The starting design was a 126-residue nanobody (VHH), seated with all three CDR loops against a partly helical patch of its target. That target was an excisionase family protein from an unclassified Synechococcus, or possibly one domain of it.

Target sequence: MSTTTPGLWVSTQHMAELLGIHRVTLQRLKKGGFFRGGHHFRMANPLAPRSNTVWHQQGVLLRVDTP

Starting nanobody: QVQLQESGGGLVAAGGSLRLSCAASGNITIDNLMGWYRQAPGKERELVASIIGNIIRVYADSVKGRFTISRDNAKNTVYLAMASLKPEDTAVYYCAASDDNEEGYIMDDEASYDYWGQGTQVTVSS

Modelled complex:
Amino acid sequence: MSTTTPGLWVSTQHMAELLGIHRVTLQRLKKGGFFRGGHHFRMANPLAPRSNTVWHQQGVLLRVDTP
Amino acid sequence: QVQLQESGGGLVAAGGSLRLSCAASGNITIDNLMGWYRQAPGKERELVASIIGNIIRVYADSVKGRFTISRDNAKNTVYLAMASLKPEDTAVYYCAASDDNEEGYIMDDEASYDYWGQGTQVTVSS
Repeated sequence: MSTTTPGLWVSTQHMAELLGIHRVTLQRLKKGGFFRGGHHFRMANPLAPRSNTVWHQQGVLLRVDTP
Repeated sequence: QVQLQESGGGLVAAGGSLRLSCAASGNITIDNLMGWYRQAPGKERELVASIIGNIIRVYADSVKGRFTISRDNAKNTVYLAMASLKPEDTAVYYCAASDDNEEGYIMDDEASYDYWGQGTQVTVSS
């Protein structure tokens, strides 16, 4: 279930800081398929192909904790 | 330009523990993918564990709960702590690392790893 509460979907920079990696490294993991679009990340404006990527904070943290 | 040097392999009894180390020289940082592969006689080389940053880790199902990958960025070194070792863990263990790659990282695909060490033998006796 998706909500609009603050902190649920965060910037690439914020997500990288939470993970302890550089922003570029997070993008490399995204390109490599470590994260699932629509689930862990999405376009900030789905109608704008160049809009910024935003990240589901809890979803990403669960992904990195999954054995 | 990048060289990887494994150490810590050896002979150990089943149920025992070992810690492998891989020191990286050259331009490797926490933003490069690093990992351990192993190859047992007559088998294909397989991923054991991989790490990027300090907390993003992938493990082979066969080692989950027994092995831990970690890194020390000050020493530019990655470790594999192996516990509850079994005879089937006997293999040559290879350290591997990625280059800076705009194409992306696939943590469990050998194609993501550009540099490889010479390997260190781990033998687990029953």

Every structure and outcome here was computed, and none has been tested at the bench. Numbering runs sequentially along each chain and follows no antibody scheme.

In CDR1, D31 hydrogen-bonded to the target's H22 and T25. In CDR2, I52, I55 and I56 between them covered target T25 and a hydrophobic surface made of L19, I21, L29, F34 and V64. CDR3 ran along the target's helical stretch from R28 to G32, with binder D100 forming a salt bridge to R28 and binder M107 reaching L29 and F34. Framework K64 rested on target P67. Each step modified the best design so far, which I'll call the template.

The first step was G104E in CDR3, where the glycine only grazed target R28, K31 and G32. The change yielded a tighter predicted binder. The glutamate packed against K31 and G32, and the loop's contacts shifted around it. Binder D100 and E102 now made backbone hydrogen bonds to target R28, and Y105 reached target T25. The D100 salt bridge disappeared, along with backbone bonds from binder N101 to R28 and E102 to K31. Filling space beside a lysine with an acidic side chain probably helped, as may removing a flexible glycine. This became the template.

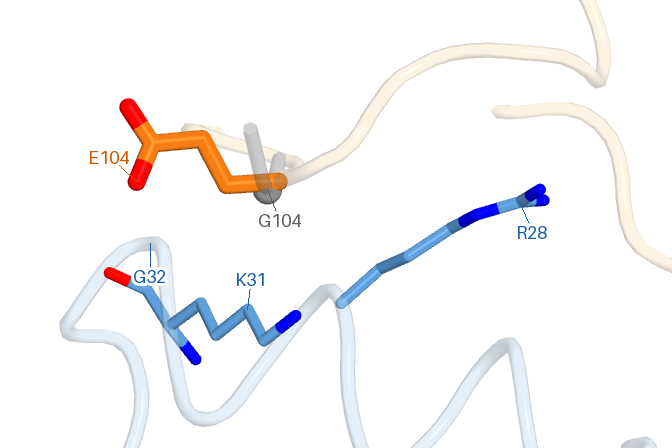
G104E beside target R28, K31 and G32, with the old side chain in gray, the new one in orange and target residues in blue. In every panel, a dashed line is a polar contact in that particular model; a bond that most other predictions lack is treated as absent in the text.

Next came D100P, at the CDR3 aspartate that made a backbone hydrogen bond to target R28. Predicted binding worsened, so the template stayed. Proline kept that bond, but binder Y105 lost a hydrogen bond to R28 and binder V58 lost contact with target F34. The rigid ring may have nudged the loop, or the negative charge near R28 may have been useful even without a salt bridge.

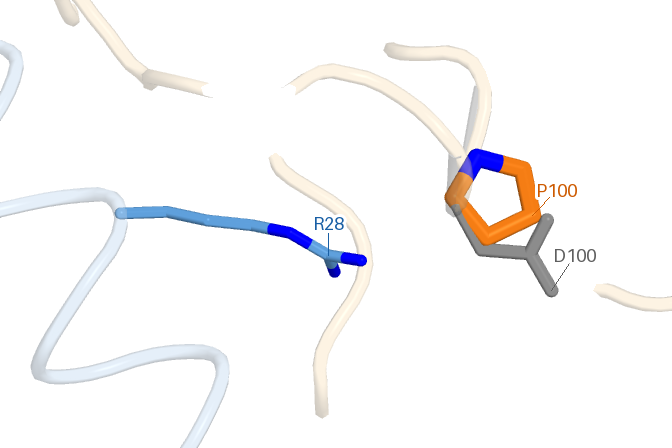
D100P next to target R28.

E103V and Y105W were then tried together in CDR3. E103 only brushed target R28 and K31, whereas Y105 lay against T25 and R28 and held R28 through both a backbone-to-backbone hydrogen bond and a further one. The computed call was strongly unfavorable, and the pair was dropped. No reliable pose emerged from which to read new contacts. An oversized ring or the loss of an acid near basic residues could each be responsible.

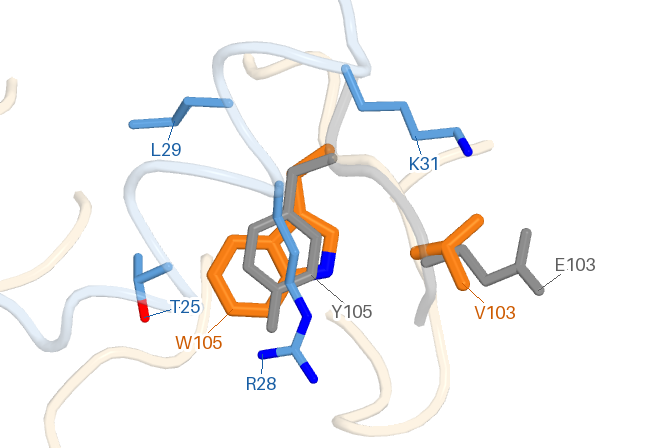
Y105W and E103V with target T25, R28, L29 and K31.

Y105Q changed that same tyrosine alone, replacing the ring that rested on target T25 and R28. Predicted binding went sharply downward, with no dependable placement of the nanobody. Glutamine can still hydrogen-bond, which suggests that polarity could not substitute for a broad aromatic face against the arginine.

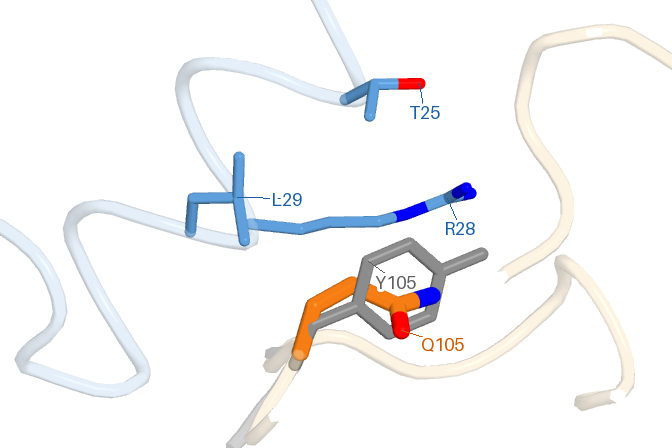
Y105Q near target T25, R28 and L29.

The following step, D31S, moved to CDR1. The aspartate packed on target H22 and T25, hydrogen-bonding to T25 and to the backbone of H22. The change gave a much looser predicted binder, whose position was uncertain. Serine is shorter and uncharged, and it probably could not span both partners as a carboxylate can. The template kept D31.

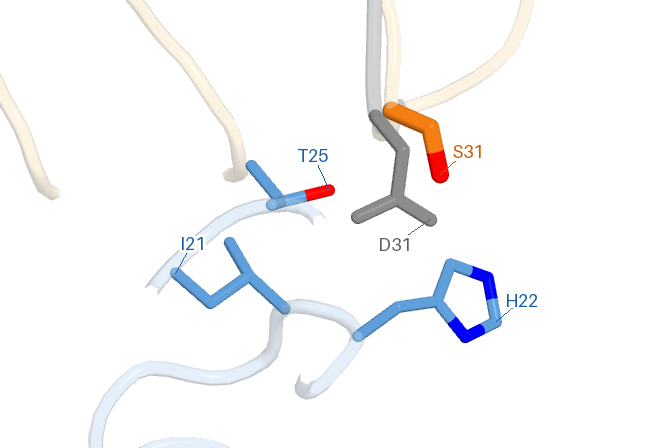
D31S with target I21, H22 and T25.

R57F replaced a CDR2 arginine that, in the template, leaned on P67 at the target's C-terminus. The modelled verdict was weaker binding, and the change was set aside. Phenylalanine gave up P67 and only skimmed target F34 and V64. It seems to have traded an existing contact for hydrophobic bulk that found little to pack against.

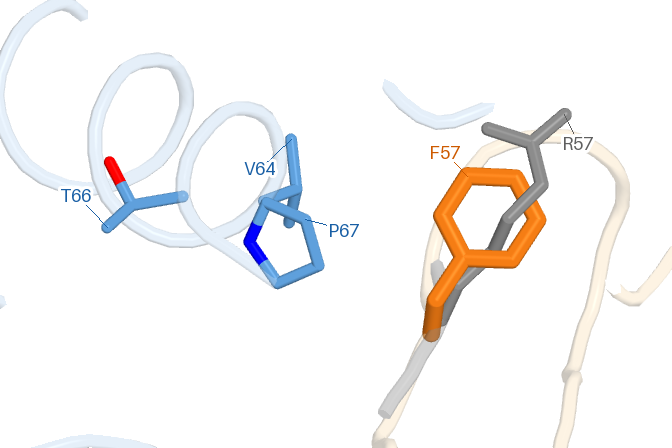
R57F near target V64, T66 and P67.

Also in CDR2, I52F altered the isoleucine sitting on target T25 and L29. The prediction was heavily unfavorable and offered no trustworthy pose. My inference is that the space against this helix was too small for a phenyl ring.

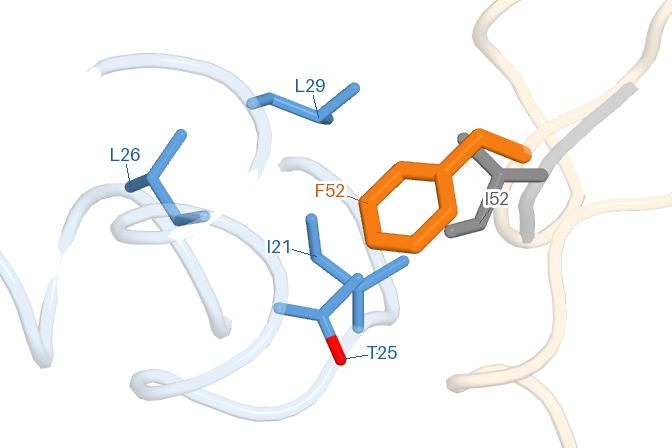
I52F overlaid on the template's pose, with target I21, T25, L26 and L29.

I56Y involved the CDR2 residue nestled among target L19, I21, L29, F34 and V64. Expected binding fell steeply, and the complex could not be modelled with confidence. Isoleucine suits such a nonpolar hollow, while tyrosine would likely crowd it and bring in a hydroxyl needing a partner. Neither this change nor I52F was kept.

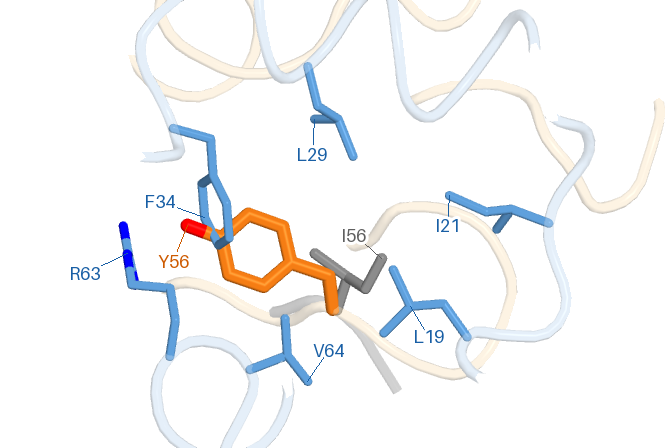
I56Y overlaid on the template's pose, among target L19, I21, L29, F34, R63 and V64.

Y105S returned to the CDR3 tyrosine on target T25 and R28. It produced a far weaker predicted binder with no settled pose. Serine retains a hydroxyl, but holds it close to the backbone and presumably left the ring's packing surface uncovered.

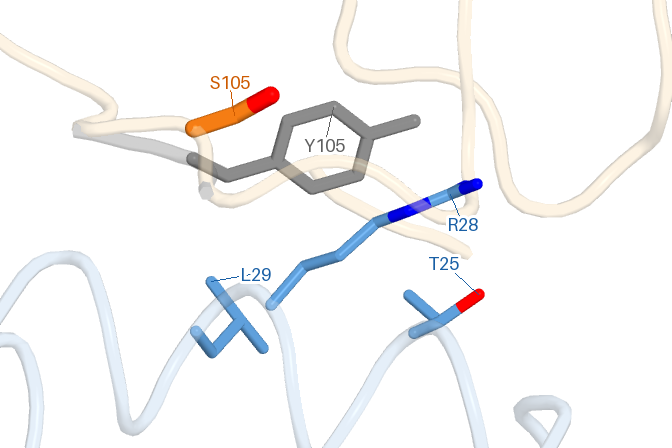
Y105S overlaid on the template's pose, with target T25, R28 and L29.

Y105H put a different ring in place of the one contacting target T25 and R28. Computed binding was much worse, again without a credible arrangement. Histidine is smaller and more polar than tyrosine, so aromatic character alone was apparently insufficient. The template kept its tyrosine.

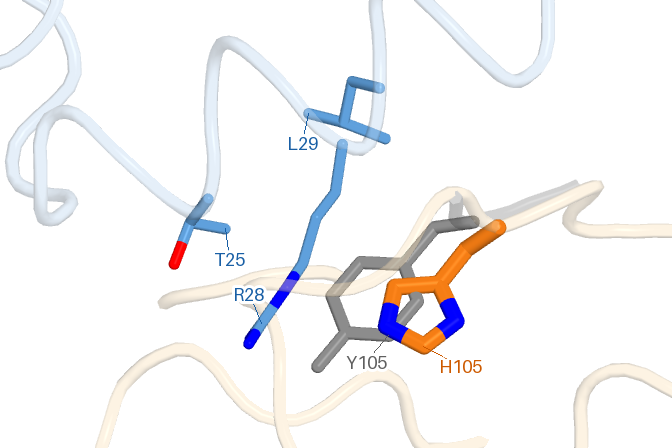
Y105H overlaid on the template's pose, with target T25, R28 and L29.

E104N and Y105R came as a pair, changing the glutamate against target K31 and G32 and the tyrosine against T25 and R28. The predicted effect was very unfavorable, leaving no pose worth interpreting. Removing an acid and adding a base would be expected to sit poorly opposite R28 and K31. However, replacing Y105 had been enough to do this much harm by itself, so the step said little about asparagine at 104.

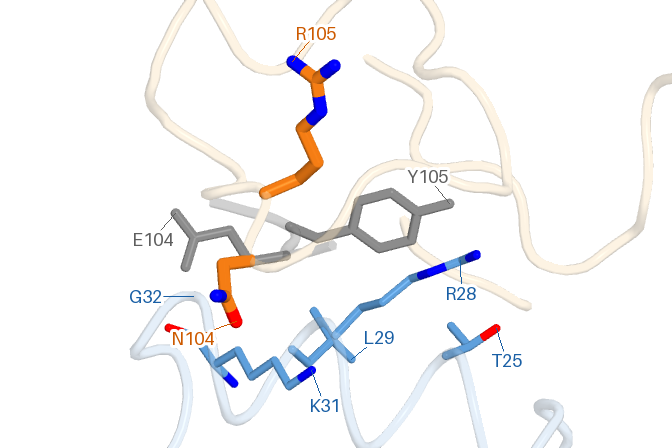
Y105R and E104N overlaid on the template's pose, with target T25, R28, L29, K31 and G32.

Y59R exchanged a CDR2 tyrosine that packed on target P67. The modelled direction was steeply downward, and the docking became uncertain. Aromatic rings stack well on proline, and arginine may have been a poor replacement, though one peripheral contact hardly explains so large a loss. Y59 stayed.

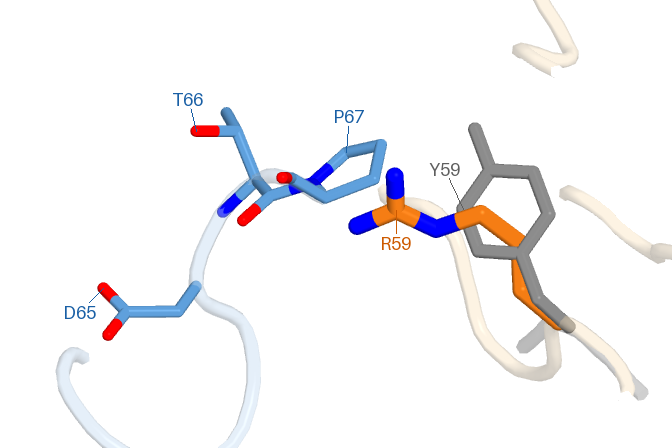
Y59R overlaid on the template's pose, near target D65, T66 and P67.

V58S and E104A were applied together. V58 in CDR2 touched target F34, and E104 in CDR3 touched K31 and G32. The result was predicted to bind far more loosely, had no reliable pose and was discarded. Both changes trimmed side chains that packed on the target, and serine also put a polar group by F34, but their effects could not be separated.

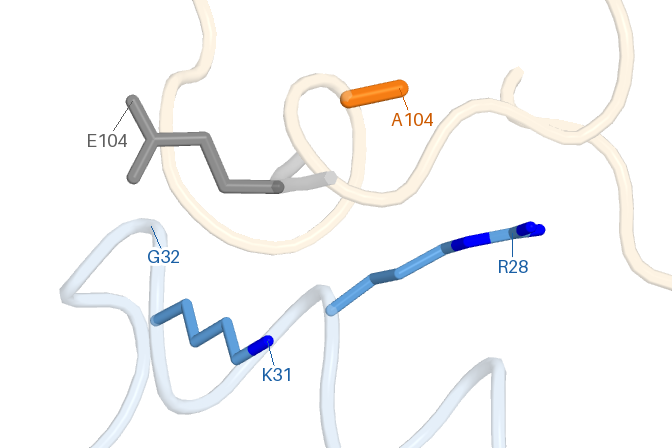
E104A overlaid on the template's pose, with target R28, K31 and G32.

E102A shortened a CDR3 glutamate whose contact was a backbone hydrogen bond to target R28. Predicted binding improved, making this the new template. Alanine preserved the bond, so the long side chain was evidently dispensable. Binder I56 lost contact with target I21, and Y105 lost its additional hydrogen bond to R28 while keeping the backbone-to-backbone one. These contacts don't explain the gain, although less charge crowding in a very acidic loop is possible. Losing that Y105 bond was therefore probably not the whole problem with D100P.

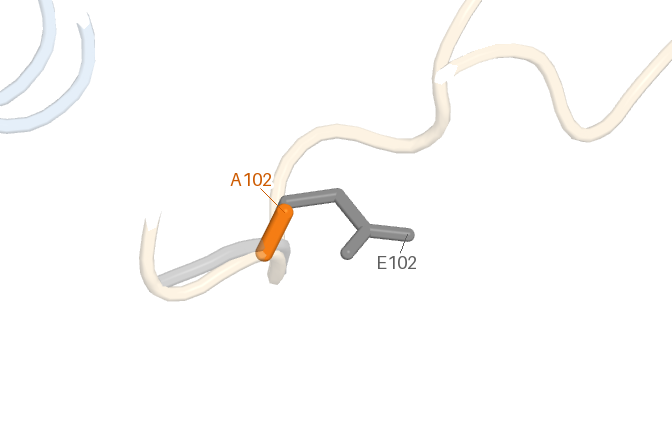
E102A, with no target residue close enough to be drawn.

I52V and Y105P were then combined. I52 lay on target T25 and L29, while Y105 packed on T25 and R28 and paired its backbone with that of R28. The computed call was strongly unfavorable, with no convincing pose, and the template stood. Proline removes both the aromatic ring and the backbone NH. Given the earlier results at 105 it was the likelier cause, though this pair alone could not show that.

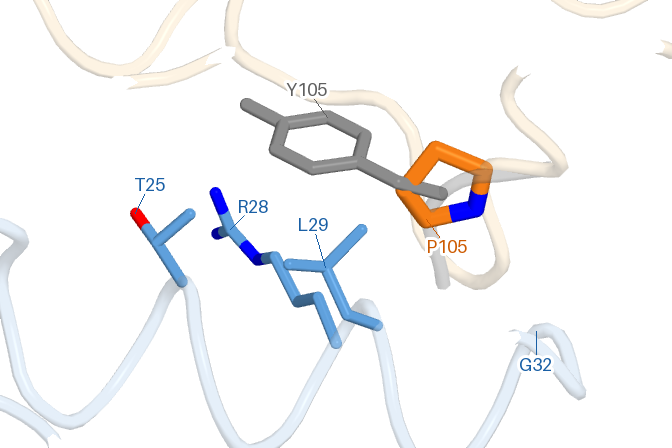
Y105P with target T25, R28, L29 and G32.

Another step paired I52V with E103D. I52 again started on target T25 and L29, and E103 in this template formed a salt bridge with target K31. Predicted binding moved upward, and both changes were carried forward. Valine kept L29 but let go of T25, and aspartate maintained the salt bridge. Binder I56 regained target I21, while E104 slipped off target G32. The shorter side chains may have let the loops settle more comfortably, but neither can be credited alone. Valine's tolerance here did support blaming proline in the previous step.

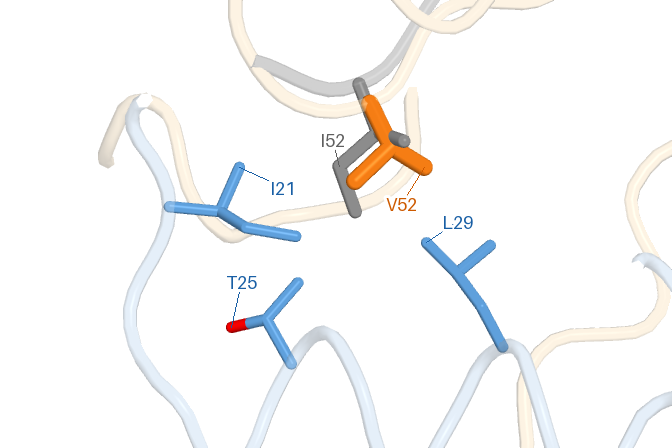
I52V with target I21, T25 and L29.

That design was the best overall, carrying I52V, E102A, E103D and G104E. It was predicted to bind far better than the starting nanobody, with an interface modelled at moderate confidence.

Final nanobody: QVQLQESGGGLVAAGGSLRLSCAASGNITIDNLMGWYRQAPGKERELVASIVGNIIRVYADSVKGRFTISRDNAKNTVYLAMASLKPEDTAVYYCAASDDNADEYIMDDEASYDYWGQGTQVTVSS

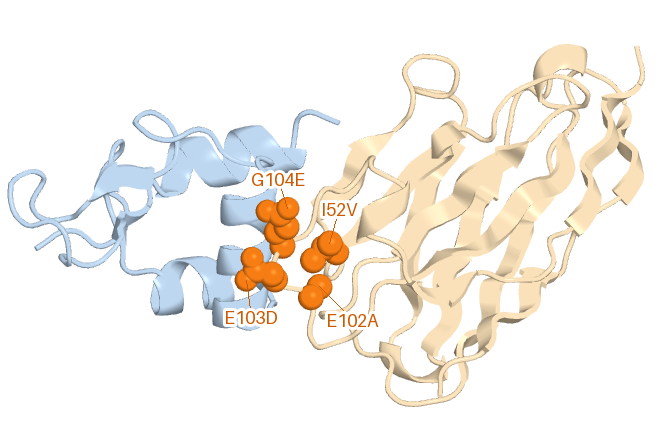
The whole final complex, with the target in pale blue, the binder in pale orange and side chains that differ from the start as orange spheres.

For this target, the predictions favored compact hydrophobic side chains over its L19, I21, L29, F34 and V64 surface. Binder I56 was central, supported by V52, I55, V58 and M107. At the edges, they favored binder D31 to hydrogen-bond with target H22 and T25, and Y59 against target P67, with R57 retained nearby.

Along the target's R28 to G32 stretch, they favored tyrosine at binder 105, packing on T25, R28 and L29 and pairing with the R28 backbone. Acidic side chains at binder 103 and 104 suited target K31. Binder 100 and 102 held target R28 through backbone hydrogen bonds, with aspartate preferred to proline at 100 and alanine sufficient at 102. The changes to avoid, going by these predictions, were aromatic rings at binder 52, 56 or 57, serine at 31, arginine at 59 and any of the tested replacements for Y105.